User: An exposed phenylalanine, on a strand between two acidic loops, marks this site on an ester cyclase from Actinomycetes. My binder is a nanobody.

Target: MGDPGGPKHGIPAALEFYRQLCKDFRAEKEERTHTYYSEDAVTIENAMTGTVPNSFMGLPGNGRRISFRILHVFEFRDGRISRENVWLDGASIVAQLTAPAQAG

Starting nanobody: QVQLVESGGGLAKPGGSLRLSCVATGTFSAMILAGWYRQAPGKDRELVAEIITDTPPFYADSVKGRFTISRDDAKNAVYLQMSDLKSEDTAVYYCNILFQVRVGGRRRRRKYWGQGTRVTVSS

Modelled complex:
Amino acid sequence: MGDPGGPKHGIPAALEFYRQLCKDFRAEKEERTHTYYSEDAVTIENAMTGTVPNSFMGLPGNGRRISFRILHVFEFRDGRISRENVWLDGASIVAQLTAPAQAG
Amino acid sequence: QVQLVESGGGLAKPGGSLRLSCVATGTFSAMILAGWYRQAPGKDRELVAEIITDTPPFYADSVKGRFTISRDDAKNAVYLQMSDLKSEDTAVYYCNILFQVRVGGRRRRRKYWGQGTRVTVSS
């Protein structure tokens, strides 16, 4: 059931995304690489490096170290966040997490 | 027109604390994205901390666990609480805020910088 006051609480879904990301991915380095401004949105790009102890995006990590870009797009209406979207560099993440492992 | 005024800088000893304030004055609808940057002598300006309304703040790795950014939209202010200061934190600190403003009756985004406040950490 949605919040009848709209998106002014900002971001229950975004907060859950951040919580899950922190659970799945142990960040070692986080760099703000770009911030882009448009009339109704702000786009923020970070470069992330860290390990995946268990799983990430449904893929086993087995403690592998990966690097990827994450984009956050914040849309605004009347000065408040109306939508937040997160985009990950999925092809790079999949390639790093599915690379051949050493056989037993 | 919007003006940003930073304050709270000064001299500190290693391990000390300072609280920087940035107060916005002028005509605007909202503060969208607010941040603190710093520039040490002879170095490029770097992002220290940044906050968007209801999201977790971003911090540079060099200040994580020691600095806290916050905002008070009712007072049109952005703060940087600096703890466990180190000589490497010596710099001029600037606030930078992206505002929603009206220009000719239209909603526009404008980014403003303050004039800076100097922080010196020395033993």

How do they meet?

Model: That residue is target Phe76, touched by binder Ile32 in CDR1 and Ile52 in CDR2, while CDR3 lies against target Tyr37, Glu39 and Asp40. Numbering is sequential along each chain, not an antibody scheme. All structures and binding changes here are computed predictions, not observations.

User: Evaluate R109Y: better binder, worse binder, or equivalent?

Model: A worse binder, by prediction. In CDR3, Arg109 rests against target Glu39 and Asp40 and hydrogen-bonds to the Glu39 backbone. The tyrosine mutant cannot be placed reliably, so the cause is uncertain.

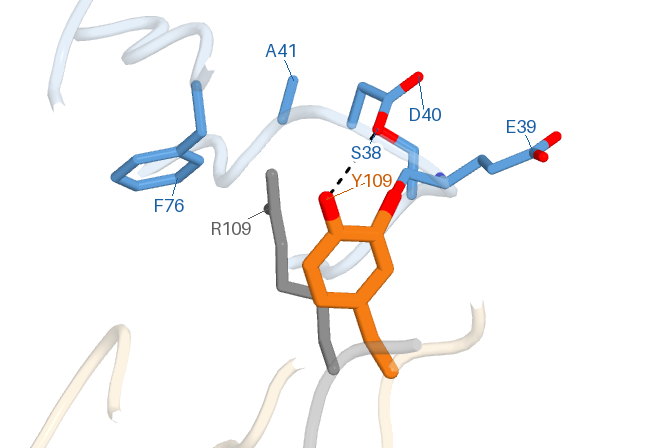
R109Y near target Glu39, Asp40 and Phe76, with the old side chain gray, the new one orange and target residues blue. The close-ups each come from a single predicted structure, whose polar contacts are dashed; the discussion ignores those that don't recur across predictions.

User: Would F58Q help or hurt the interaction?

Model: It is predicted to hurt. Phe58 in CDR2 lies against target Glu30 and Arg32. The mutant's pose is uncertain, but glutamine may miss the ring's broad contact with their side-chain carbons.

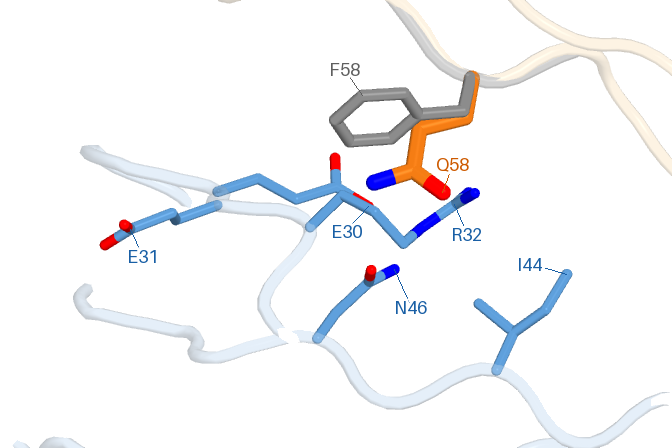
F58Q laid onto the earlier design's pose, near target Glu30, Glu31 and Arg32.

User: Is it true, as my colleague thinks, that F58I binds more poorly than the current lead?

Model: Yes, the prediction agrees. No dependable pose emerges, though the result suggests that hydrophobicity alone cannot replace the flat ring against target Glu30 and Arg32.

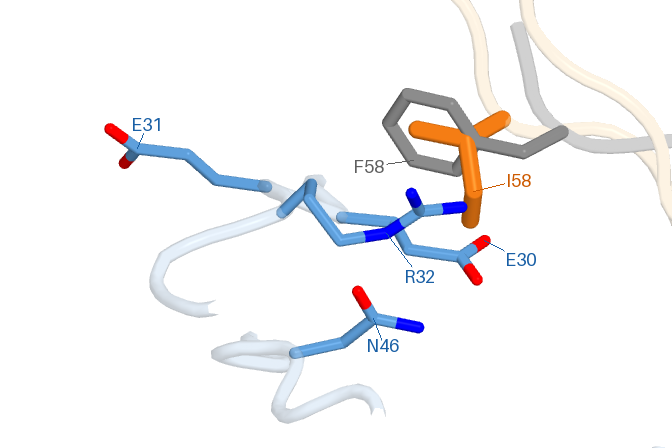
F58I beside target Glu30, Glu31 and Arg32.

User: How does P56L compare with the current lead in affinity?

Model: Its predicted affinity matches closely. Pro56 in CDR2 touches target Leu15 and Tyr18. Where leucine would sit is unclear, so contacts cannot explain the tie. Proline stays.

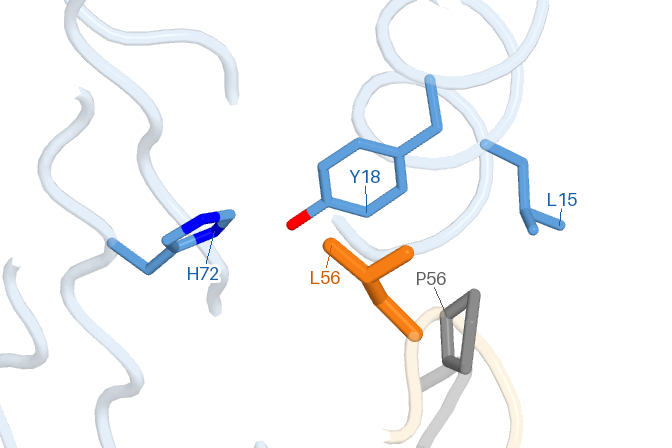
P56L near target Leu15, Tyr18 and His72.

User: Should I expect T55R to boost binding?

Model: Yes, a boost is predicted. Thr55 in CDR2 touches target Phe74. Arginine keeps that contact, reaches target Ile81 and forms a salt bridge with target Glu84, so its length and charge probably both help. Elsewhere, binder Leu33 gains contact with target Tyr37, while binder Ile52 loses target Ile81. This mutant becomes the current lead.

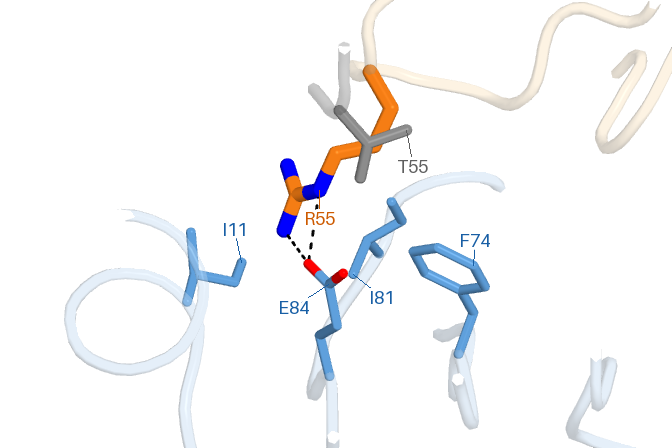
T55R among target Phe74, Ile81 and Glu84.

User: Evaluate F58D: better, worse, or equivalent?

Model: Worse, the model says, and without a trustworthy pose. Aspartate might suit target Arg32, but it could repel target Glu30 and, like glutamine and isoleucine, it removes the ring that covers both.

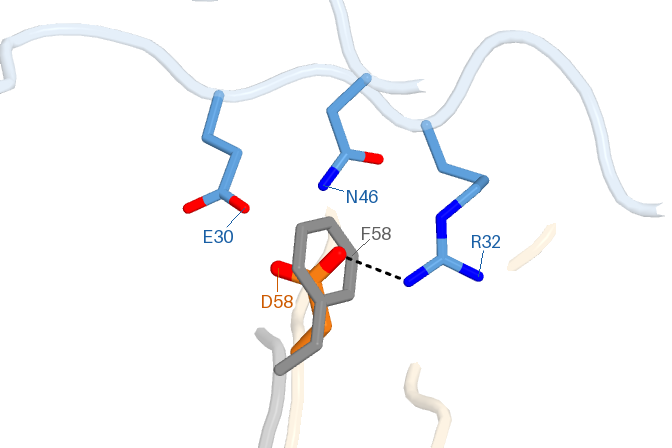
F58D near target Glu30, Arg32 and Asn46.

User: Would T53I help or hurt?

Model: Neither, really, as modelled. Thr53 in CDR2 only grazes target Gly79, Arg80 and Ile81. Isoleucine reaches target Phe76, but that nonpolar contact brings no clear benefit, and threonine stays.

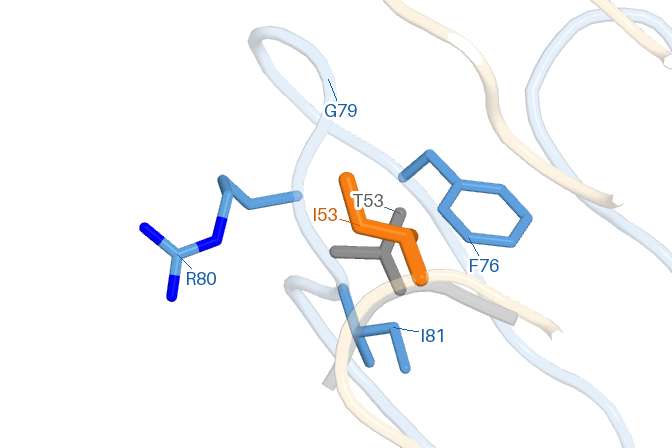
T53I beside target Phe76, Gly79, Arg80 and Ile81.

User: My colleague thinks D54M binds more poorly than the current lead. Is that true?

Model: Yes, weaker binding is predicted. Asp54 in CDR2 just brushes target Arg80 and Ile81, and methionine finds no lasting contact. Binder Arg108 also loses its salt bridge to target Glu39. That loss, or removing a negative charge near Arg80, could be responsible.

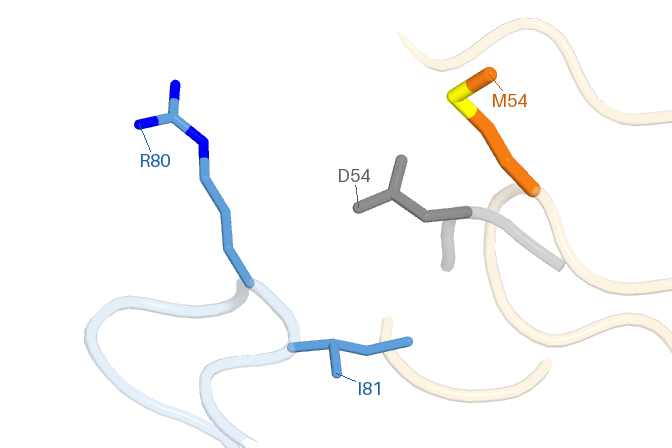
D54M near target Arg80 and Ile81.

User: How does R107Q compare with the current lead?

Model: It outperforms the lead in the prediction. Arg107 in CDR3 forms a salt bridge with target Asp78, whereas glutamine hydrogen-bonds to both that residue's side chain and its backbone. This double grip may suit the loop better than a charge pair. Although binder Leu33 loses its contact with target Tyr37, R107Q joins T55R in the current lead.

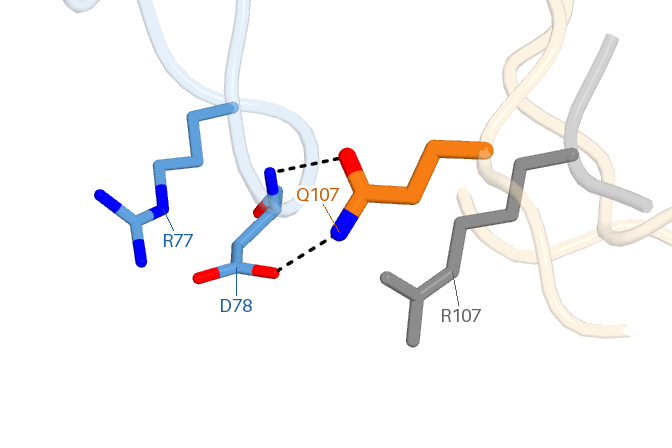
R107Q beside target Arg77 and Asp78.

User: Should I expect R108I to boost binding?

Model: No, expect a decline. Arg108 in CDR3 pairs with target Glu39, while isoleucine has no stable partner. Binder Arg106 picks up a salt bridge to that glutamate, apparently without making up the loss.

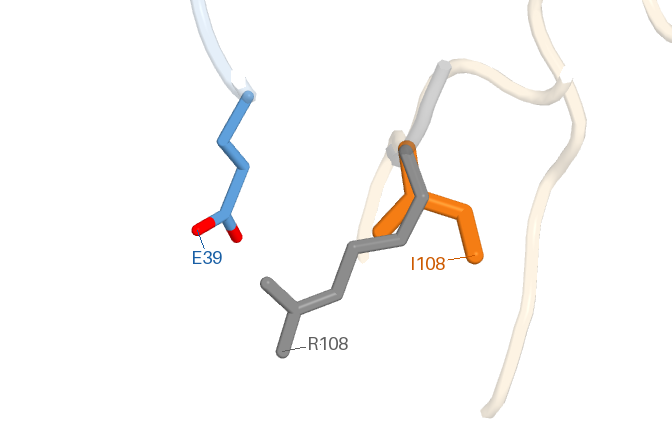
R108I near target Glu39.

User: Evaluate R109L: better, worse, or equivalent?

Model: Better, by prediction. In the current lead, binder Arg109 hydrogen-bonds to the backbone of target Glu39 and forms a salt bridge with target Asp40. Leucine gives up the bridge, bonds backbone to backbone with Glu39 and nestles against target Glu39, Asp40, Ala41 and Phe76. Given tyrosine's result, this patch seems to suit a medium-sized aliphatic side chain.

Binder Gln100 also gains hydrogen bonds to the backbone of target Asp78 and Gly79, and binder Arg108 settles against target Glu39. R109L is carried forward.

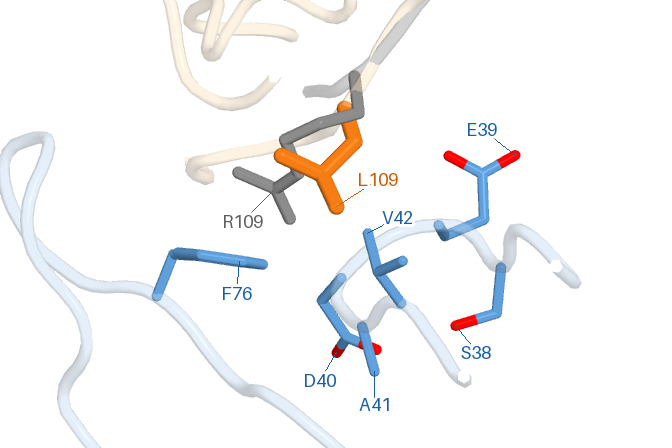
R109L among target Glu39, Asp40, Ala41 and Phe76.

User: Would S29I help or hurt?

Model: Neither, according to the model. Ser29 in CDR1 has no consistent contact. Isoleucine touches target Asp78, and binder Gln100 adds contacts with target Phe76 and Arg77. A nonpolar group probably gains little against a carboxylate, and serine stays.

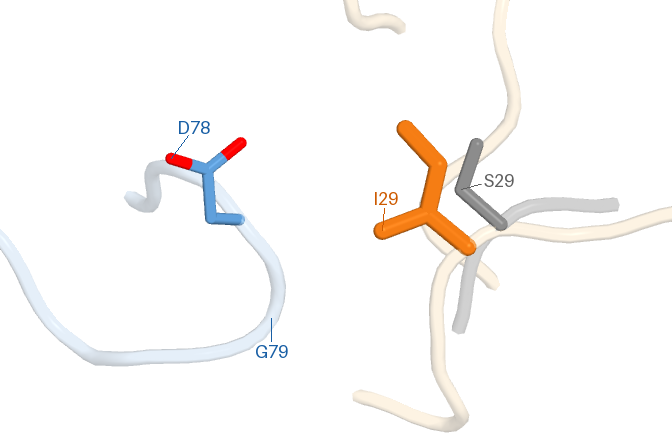
S29I near target Asp78 and Gly79.

User: Is my colleague right that D54Y binds more poorly than the current lead?

Model: Yes, it is predicted to bind far more poorly. In this lead, binder Asp54 sits snugly against target Arg80 and Ile81, with a salt bridge to the first and a hydrogen bond to the backbone of the second. Tyrosine touches target Ile11 and Ile81 but makes neither polar bond.

Binder Thr53 also loses its contacts with target Phe76 and Arg80 and its hydrogen bond to the target Gly79 backbone. Losing this network apparently far outweighs binder Arg55 regaining target Phe74.

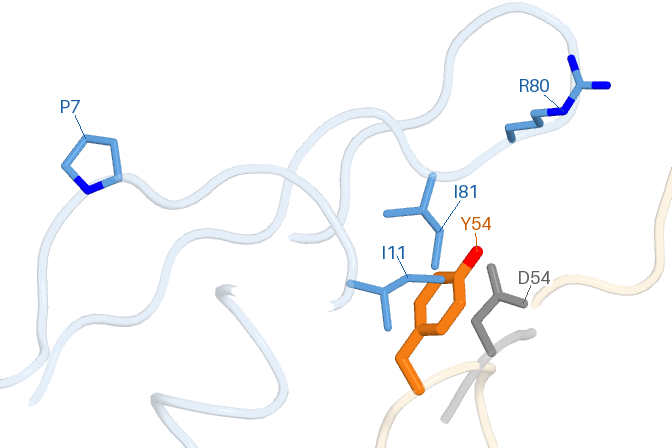
D54Y near target Ile11, Arg80 and Ile81.

User: How does D54F compare with the current lead?

Model: Its computed affinity falls short. Phenylalanine leans on target Arg80 but lacks aspartate's salt bridge and hydrogen bond, and binder Thr53 again lets go of target Gly79 and Arg80. With methionine and tyrosine, this suggests that the position prefers a small acid to bulk.

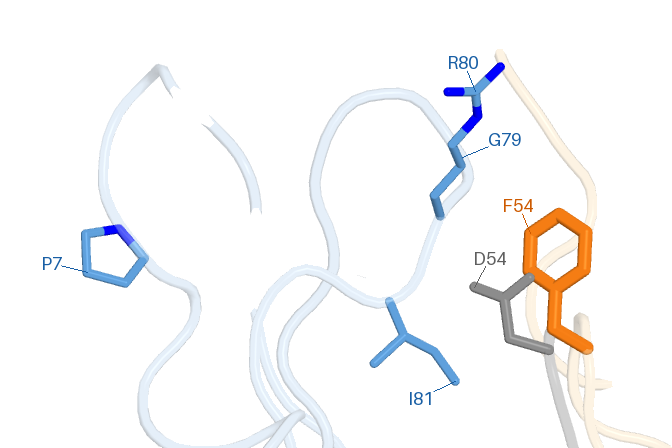
D54F beside target Gly79, Arg80 and Ile81.

User: Should I expect R108E to boost binding?

Model: No, a decline is predicted. Binder Arg108 lies against target Glu39, and glutamate keeps that contact but brings two negative charges together. Binder Arg110 also loses its salt bridge to the same target residue, so repulsion is a plausible cause.

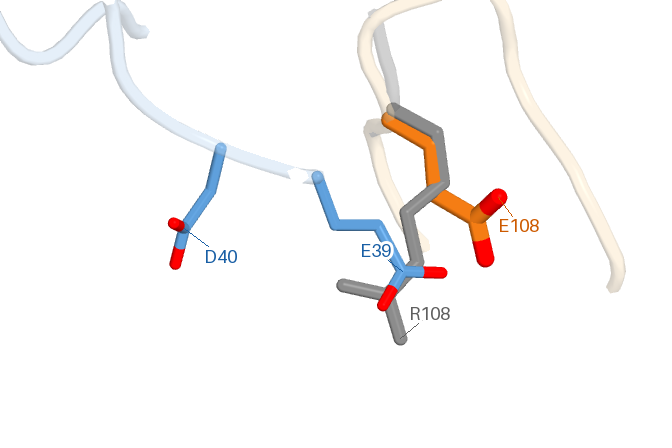
R108E near target Glu39 and Asp40.

User: Evaluate I32V: better, worse, or equivalent?

Model: Equivalent, as modelled. Valine is one carbon smaller but keeps this CDR1 position's contacts with target Phe76 and Gly79. Binder Leu33 reaches target Val42, and binder Gln100 reaches target Phe76 and Arg77, with no clear net gain. Isoleucine stays.

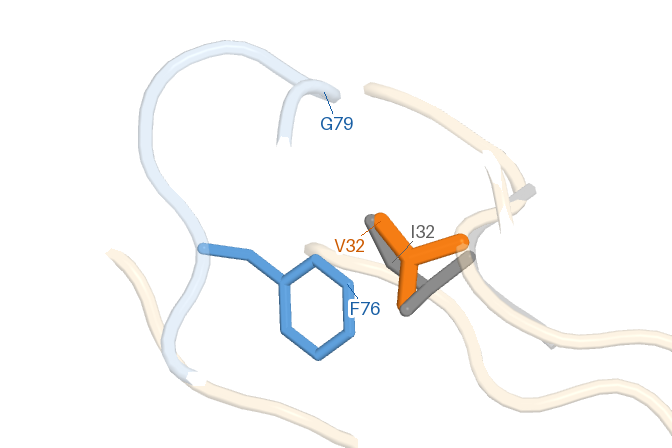
I32V beside target Phe76 and Gly79.

User: Which design comes out best overall?

Model: The one carrying T55R, R107Q and R109L. It is predicted to bind far better than the starting nanobody, with moderate confidence in the modelled interface.

Final nanobody: QVQLVESGGGLAKPGGSLRLSCVATGTFSAMILAGWYRQAPGKDRELVAEIITDRPPFYADSVKGRFTISRDDAKNAVYLQMSDLKSEDTAVYYCNILFQVRVGGRQRLRKYWGQGTRVTVSS

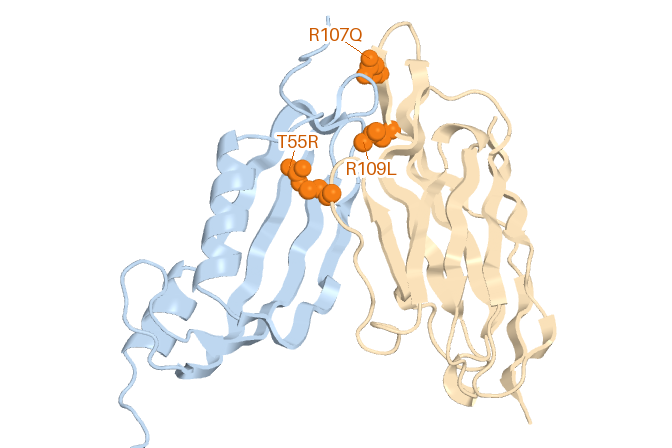
The final complex, with the target pale blue, the binder pale orange and the T55R, R107Q and R109L side chains as orange spheres.

User: What does this target want from a binder?

Model: The predictions favor aliphatic side chains around target Phe76, supplied by binder Ile32, Ile52 and Leu109, with valine tolerated at 32. In CDR2, they favor phenylalanine at 58 against target Glu30 and Arg32, a small acid at 54 for target Arg80 and the Ile81 backbone, and a long, positive side chain at 55 for target Glu84.

In CDR3, they favor glutamine at 107, which joins binder Gln100 in hydrogen-bonding to the target's Asp78 loop, and arginines at 108 and 110 beside target Glu39. Binder Leu47 and Glu50 meet target Arg32, and binder Leu98 and Lys111 meet target Tyr37, though no mutation tests those contacts.

The predictions argue against removing the ring at binder position 58, putting bulky neutral residues at 54, using isoleucine or an acid at 108, and placing tyrosine at 109. Extra nonpolar contact from 29 or 53 brings no expected gain.